Designing a minibinder against a SocA-like Panacea domain protein

The target was an antitoxin SocA-like Panacea domain-containing protein from Coriobacteriia, and the sequence used may represent a single domain of it.

Target sequence: MASILDVAEYILEKTGYVSTMKLQKLAFYSNALSLVETHRPLFPETFQAWVNGPVSLELYRRHRGRFIIGPGDIAPNPKIVQPLSEHERSFVDRTLHVLGDYEGDQLSGLSHGEAPWSDARQGCGDSDRCSVVISNEAIEGFYASRRCDNPLFLGGEN

Starting binder, 65 residues: MSRARRRRRAALREFAASQGVDSDEVVDLMLEAHEQAYGEPDDDPTEAQLRFAFNEVMFQAEFEQ

Modelled complex:
């Protein structure tokens, strides 16, 4: 099973420099795509329902203090990341194809309109940091459902 | 500090104030975020650039609470 750091490094190799908010959301949606298609997460790390959308603490620790991040920045020691399989890369490639032109604030706004994040926020103060984990069941359940209108999950037909 | 940089800082402060934030620390971080994303342009920041800098700074401020 890949780690979120393996996935983030692959995202950065494909995108070049991006905002750290954008990186977090692209990792979130890549994992959501794996959950919908395979019933398994892409990586074991989880996302918390922060005010500005889903955030992985493990990934945040690697980019903390940076606003723009690029290839190699997540892993100064390259031995802590491993290459993704072709199947694992496919989730990232499809996420980038559909959502890659969105900026970080647009991706944050997209997540705010979706049940996995909004339901998890019900246990938090509106403006406070929240450590509530967005469960894999909530993620898979919403993004596989008819209620989801996110273009990543619409199957490529318009 | 260059005149262009002072104008960028002034624009960032004005944007932060429009969002209800009056903090030199936030404005300085916004300038840093803007420079990381756009370098040192001579042109005044666009609204999209101001919003980007503000949103990225406030995103990280959430963790530091």
């Amino acid at each position: 099973m890949a780690s979120i750091l393996d996935v983030a490094e692959y995202i950065l190799e494909k995108t070049g420099y991006v905002s750290t908010m954008k990186l977090q959301k692209l990792a979130f949606y890549s994992n959501a795509l794996s959950l919908v298609e395979t019933h398994r997460p892409l990586f074991p790390e989880t996302f918390q329902a922060w005010v500005n959308g889903p955030v992985s603490l493990e990934l945040y620790r690697r980019h903390r203090g940076r606003f723009i991040i690029g290839p190699g920045d997540i892993a100064p020691n390259p031995k802590i990341v491993q290459p993704l399989s072709e199947h694992e890369r496919s989730f990232v490639d499809r996420t980038l194809h559909v959502l890659g032109d969105y900026e970080g604030d647009q991706l944050s706004g997209l997540s705010h309109g979706e049940a996995p994040w909004s339901d998890a926020r019900q246990g938090c103060g509106d403006s406070d940091r929240c450590s509530v984990v967005i469960s894999n069941e909530a993620i898979e359940g919403f993004y596989a459902s008819r209620r989801c209108d996110n273009p990543l999950f619409l199957g490529g037909e318009n | 500090m260059s005149r262009a940089r002072r104008r960028r800082r002034a624009a960032l402060r004005e944007f932060a104030a429009s969002q209800g934030v009056d903090s030199d620390e936030v404005v300085d971080l916004m300038l840093e975020a803007h420079e990381q994303a756009y370098g040192e342009p001579d042109d005044d920041p666009t609204e999209a650039q101001l919003r980007f800098a503000f949103n990225e700074v406030m995103f990280q401020a959430e963790f530091e609470q």

The site combined helical target residues (Thr20, Met21, Gln24, Tyr60, His63 and Asp105) with loop residues (Ser19, Trp50 to Asn52, Val55, Arg64 to Ile68, and Arg129). The binder's second helix lay against target Phe67 and Ile68, while its third helix ran across the rest of the site. All structures and binding outcomes described here came from computational prediction, and none was measured. Each variant was compared with the baseline, the best design up to that point, which was initially the starting binder.

1. E56I/E62L replaced two glutamates on the binder's third helix. Glu56 had hydrogen-bonded to target Ser19 and the Met21 backbone, while Glu62 had packed against target Trp50, Val51 and Arg129 and bonded to the Val51 backbone. The predicted loss was large, and the variant had no reliable binding mode. Aliphatic side chains cannot accept hydrogen bonds, so the pair probably left polar target groups without partners.

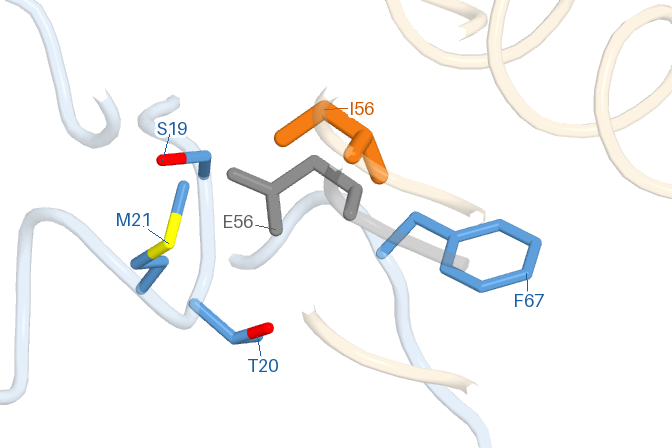
E56I near target Ser19, Thr20, Met21 and Phe67, with the old side chain in gray, the new one in orange and target residues in blue. Each close-up shows one of several predicted models, with close polar atoms joined by dashes; the description keeps to bonds found in a majority of the models.

2. F52D/E62I changed binder Phe52, which had rested on target Ser19 and Ile68, along with Glu62 and its bond to the target Val51 backbone. This was expected to reduce affinity sharply. The binder could not be placed with confidence. Aspartate offers Ile68 little nonpolar surface and isoleucine has no polar tip, so either mutation could have been responsible.

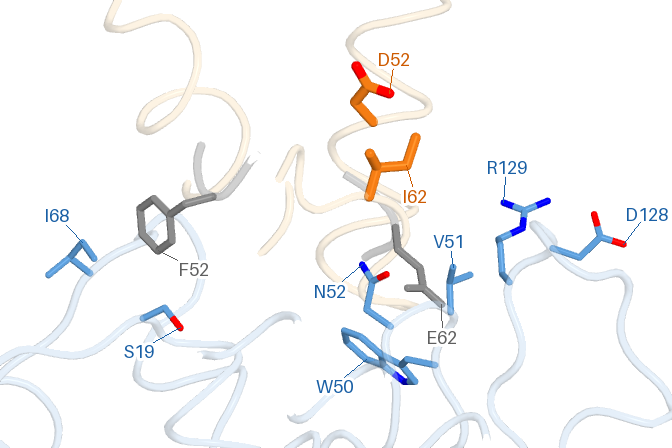
F52D and E62I with target Ser19, Trp50, Val51, Asn52, Ile68 and Arg129.

3. F52Y/F59M altered two of the binder's aromatic residues. Phe52 had touched target Ser19 and Ile68, and Phe59 had sat among target Thr20, Met21, Val55 and His63. The pair was predicted to be very harmful, and no dependable complex emerged. Both mutations were chemically modest, but a flexible methionine may have filled the pocket less well than a rigid ring, or the tyrosine hydroxyl may have lacked room.

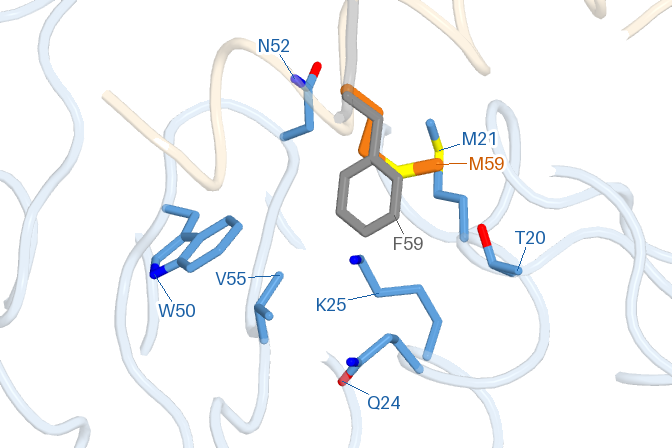
F59M, overlaid on the baseline pose, among target Thr20, Met21, Gln24, Trp50, Asn52 and Val55.

4. E62V/F63V put valines at adjacent binder positions. Glu62 had engaged target Trp50, Val51 and Arg129, and Phe63 had packed against target Trp50, Leu57, Tyr60 and Arg64. Predicted affinity fell steeply, leaving the binder's position uncertain. Valine cannot reproduce glutamate's hydrogen bonding, and two consecutive beta-branched residues may also have weakened the end of the helix.

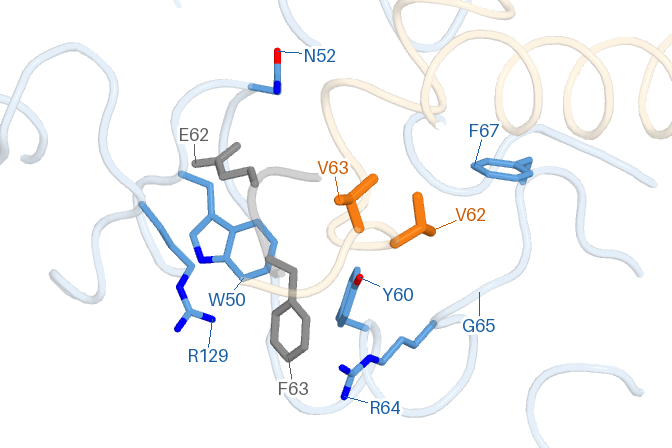
E62V and F63V, overlaid on the baseline pose, near target Trp50, Asn52, Tyr60, Arg64 and Arg129.

5. E56D/F63Y shortened the binder side chain that bonded to target Ser19 and Met21, and added a hydroxyl to the ring lying against target Trp50, Leu57, Tyr60 and Arg64. The result was a large predicted loss, without a credible docked structure. Aspartate keeps the charge but may not have reached the same partners, and tyrosine may have crowded its neighbors.

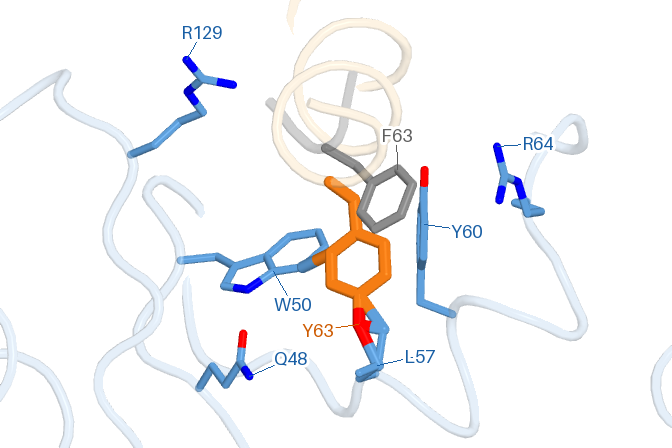
F63Y beside target Trp50, Leu57, Tyr60, Arg64 and Arg129.

6. Q36H/F63H introduced a histidine into each of the binder's contacting helices. Gln36 had packed against target Phe67 and Ile68 and hydrogen-bonded to the backbone of both, while Phe63 had occupied the patch around target Trp50 and Tyr60. The combination was expected to reduce affinity greatly, and its orientation on the target was unresolved. A glutamine amide can donate and accept hydrogen bonds along an exposed backbone, in a geometry that imidazole probably could not copy, though position 63 may also have contributed.

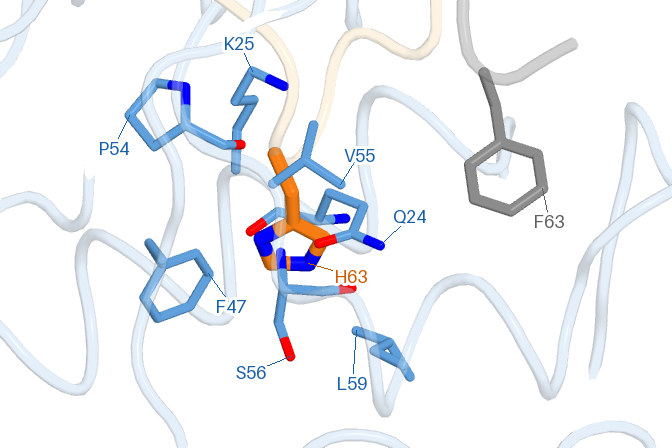
F63H, overlaid on the baseline pose, with target Gln24, Lys25, Phe47, Pro54, Val55, Ser56 and Leu59.

7. M58E/F63G changed binder Met58, which had only grazed target Asn52, and removed the Phe63 ring from target Trp50, Leu57, Tyr60 and Arg64. The pair was expected to enhance affinity and became the baseline. Glu58 remained marginal, but the Gly63 backbone hydrogen-bonded to target Arg129. Binder Phe59 gained packing on target Trp50, and binder Glu64 gained a hydrogen bond to target Tyr60. In exchange, binder Glu56 lost its bond to the target Met21 backbone, and binder Gln60 lost its bonds to the backbone of target Gly65 and Arg66. Removing the ring plausibly let the helix end settle differently, although neither mutation was tested alone.

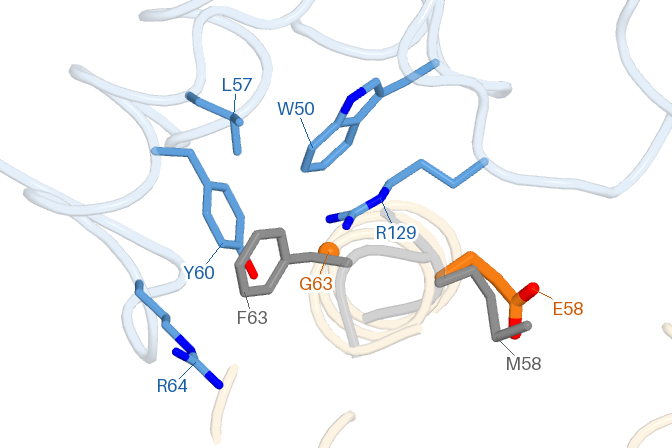
F63G and M58E with target Trp50, Leu57, Tyr60, Arg64 and Arg129.

8. A33V/E64V enlarged binder Ala33, which had packed against target Phe67, and replaced binder Glu64, which had formed a salt bridge with target Arg64 and a hydrogen bond with target Tyr60. The mutations were predicted to be strongly harmful. No trustworthy interface was obtained. Valine could supply neither polar interaction at position 64, and at position 33 it may have been too bulky beside Phe67.

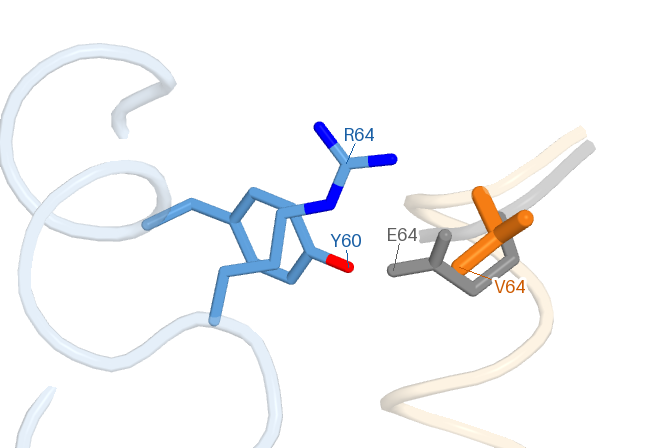
E64V next to target Tyr60 and Arg64.

9. G63F/E64D restored the binder's phenylalanine where the Gly63 backbone had bonded to target Arg129, and shortened Glu64, the partner of target Tyr60 and Arg64. A large predicted loss followed, with no well-defined placement. The ring may have reversed the earlier rearrangement. Since the starting binder had accommodated Phe63, however, the shorter reach of aspartate was also a plausible cause.

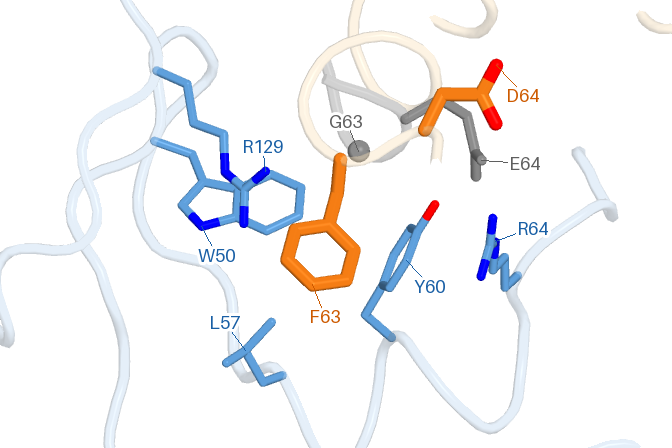
G63F and E64D with target Trp50, Leu57, Tyr60, Arg64 and Arg129.

10. E56Q/E62D neutralized one binder glutamate and shortened another. In this baseline, Glu56 had bonded to target Ser19 and packed on Met21. Glu62 had packed on target Trp50, Val51 and Arg129, and bonded to the Val51 and Asn52 backbone and the Asn52 side chain. The variant was expected to reduce affinity substantially. Gln56 left Ser19 for target Phe67, packing on it and bonding to its backbone. Asp62 kept the backbone bonds but lost the Asn52 side chain and Arg129, and binder Phe59 came away from target Trp50. This suggested that glutamate's charge at 56, its length at 62, or both helped keep the helix seated.

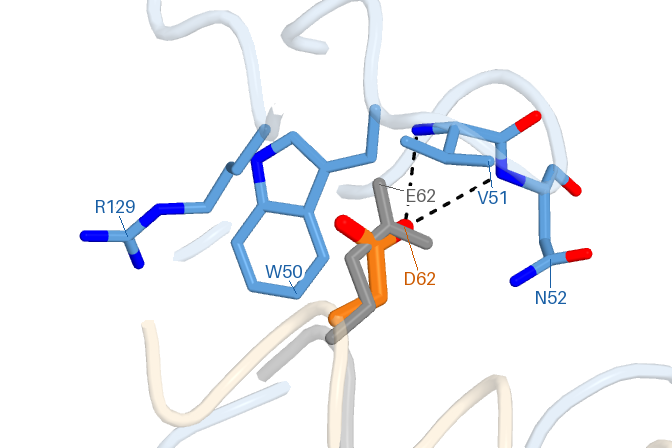
E62D against target Trp50, Val51, Asn52 and Arg129.

11. E58K/E64R reversed two binder charges. Glu58 had made only glancing contact with target Asn52, whereas Glu64 had engaged target Tyr60 and Arg64. This was predicted to be highly harmful, and no convincing complex formed. The simplest explanation was that a salt bridge had become a repulsion between arginines, though the added lysine could not be excluded as a cause.

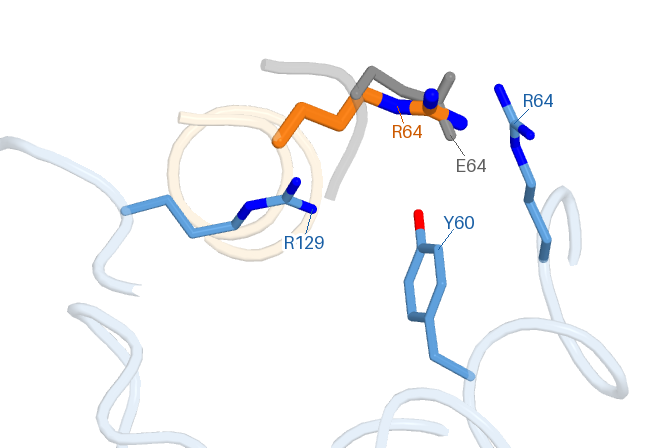
E64R, overlaid on the baseline pose, near target Tyr60, Arg64 and Arg129.

12. E56K/F59Y replaced binder Glu56, which had contacted target Ser19 and Met21, and binder Phe59, which had been surrounded by target Thr20, Met21, Trp50, Val55 and His63. Expected affinity dropped markedly, and the binding mode became uncertain. Lysine cannot accept a hydrogen bond from Ser19, and burying a tyrosine hydroxyl in that largely nonpolar pocket may have added a penalty.

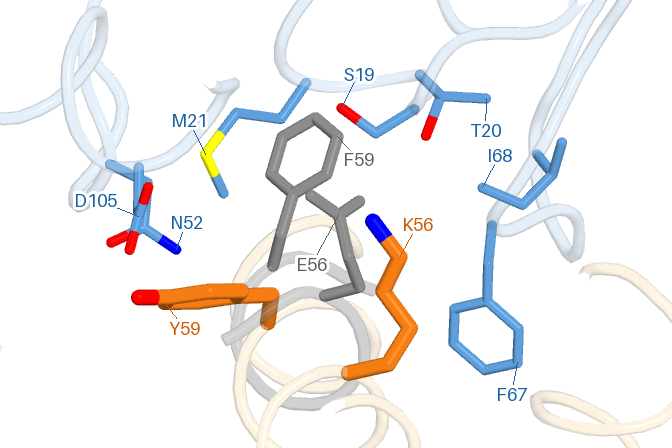
F59Y and E56K near target Ser19, Thr20, Met21, Asn52, Phe67 and Asp105.

13. V27A/Q60H trimmed binder Val27, which had no persistent target contact, and replaced binder Gln60, which by then only packed against target Phe67. The pair gave a predicted gain and was carried forward as the baseline. Ala27 stayed clear of the target, and His60 kept the Phe67 contact. A flat imidazole may have suited that ring better, or alanine may have stabilized the second helix, but the unchanged contacts did not settle the question.

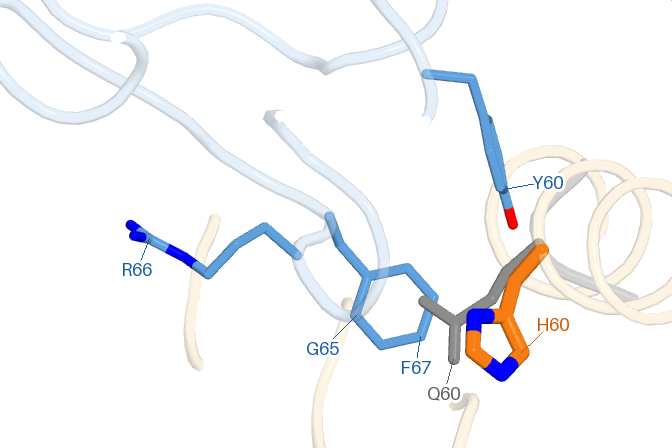
Q60H beside target Tyr60, Gly65, Arg66 and Phe67.

14. F15Y/A61L changed Phe15 in the binder's first helix and Ala61 in its third, neither of which had consistently touched the target. The mutations were predicted to be helpful, and both entered the baseline. Tyr15 and Leu61 likewise made no lasting target contact, so the interface did not explain the result. Better packing within the binder was one possibility.

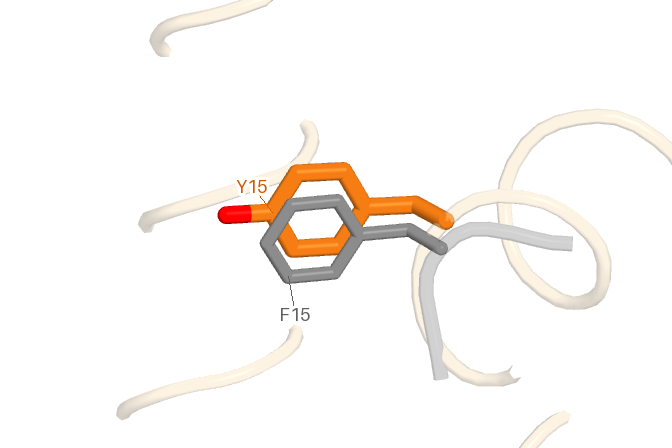
F15Y in the binder, with no target residue close enough to be drawn.

15. Q36Y/F59T replaced binder Gln36, which had bonded to the backbone of target Phe67 and Ile68, and binder Phe59, whose neighbors now included target Asn52 and Tyr60 as well as Thr20, Met21, Trp50, Val55 and His63. The predicted loss was severe, with no reliable orientation for the binder. Tyrosine lacks the amide that had paired with the loop, and threonine was probably too small for the pocket, so both helices may have lost an anchor.

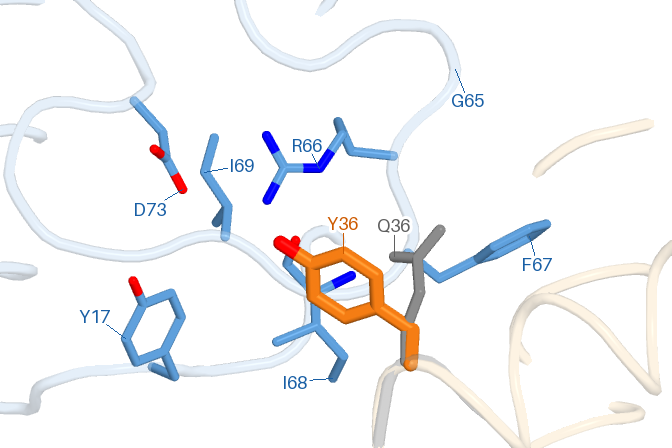
Q36Y, overlaid on the baseline pose, near target Tyr17, Gly65, Arg66, Phe67 and Ile68.

16. E56T/F59W shortened binder residue 56, where glutamate had bonded to target Ser19, and enlarged the binder ring held in the pocket around target Met21, Trp50 and Val55. This was expected to reduce affinity considerably. Thr56 packed on target Phe67 instead of Ser19. Trp59 hydrogen-bonded to target Thr20 and packed on Met21, Gln24, Asn52 and Val55, but did not retain Trp50, Tyr60 or His63. Binder Glu64 also lost its bond to target Tyr60. The larger ring, the missing Ser19 bond or both probably shifted the helix.

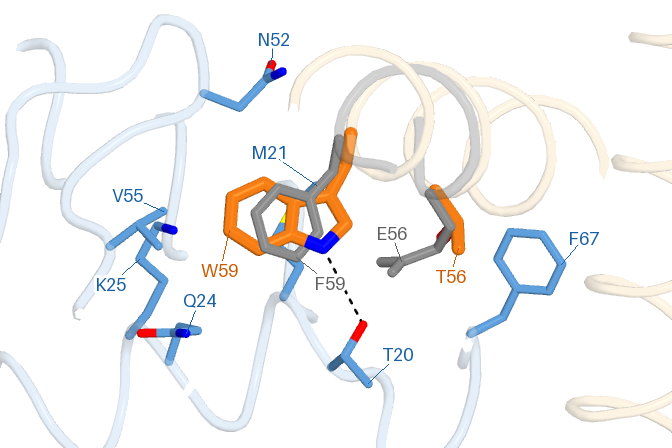
F59W and E56T among target Thr20, Met21, Gln24, Asn52, Val55 and Phe67.

17. R51H/E62I changed binder Arg51, which had only brushed target Asp105, and binder Glu62, which had bonded to target Val51 and Asn52 and packed on Trp50 and Arg129. The pair was predicted to be very harmful and could not be docked confidently. Given how little Arg51 had touched, loss of the Glu62 hydrogen bonds was the likelier cause, consistent with the other aliphatic replacements there.

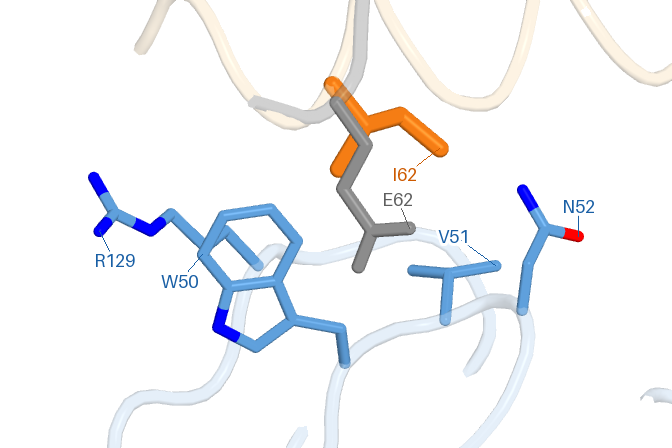
E62I against target Trp50, Val51, Asn52 and Arg129.

The best design was variant 14, which carried F15Y/V27A/M58E/Q60H/A61L/F63G. It had a confidently modelled interface and was expected to enhance affinity greatly over the starting binder.

Final binder sequence: MSRARRRRRAALREYAASQGVDSDEVADLMLEAHEQAYGEPDDDPTEAQLRFAFNEVEFHLEGEQ

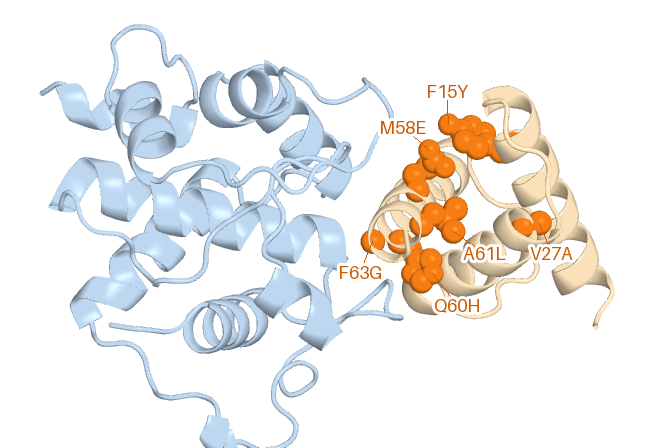
The whole final complex, with the target in pale blue, the binder in pale orange and side chains that differ from the start as orange spheres.

Because mutations always came in pairs, the preferences at single positions remained inferences. The predictions favored a third helix with Phe59 in the target's Met21, Trp50 and Val55 pocket, supported by glutamates at binder positions 56, 62 and 64. These faced target Ser19, the Val51 and Asn52 loop, and Tyr60 and Arg64, respectively. Glycine was favored at binder position 63, where its backbone, like that of binder Gln65, bonded to target Arg129.

Around target Phe67 and Ile68, the favored design kept the binder's Gln36 amide for backbone pairing, small alanines at 33 and 37, and packing from Leu29, Glu32, Val57 and His60. Binder Phe52 rested on target Ser19, and binder Asn55 bonded to target Asp105, although the latter pairing was never tested. The predictions argued against shortening, neutralizing or reversing the three interface glutamates, replacing Phe59 or Gln36, and putting bulk back at position 63.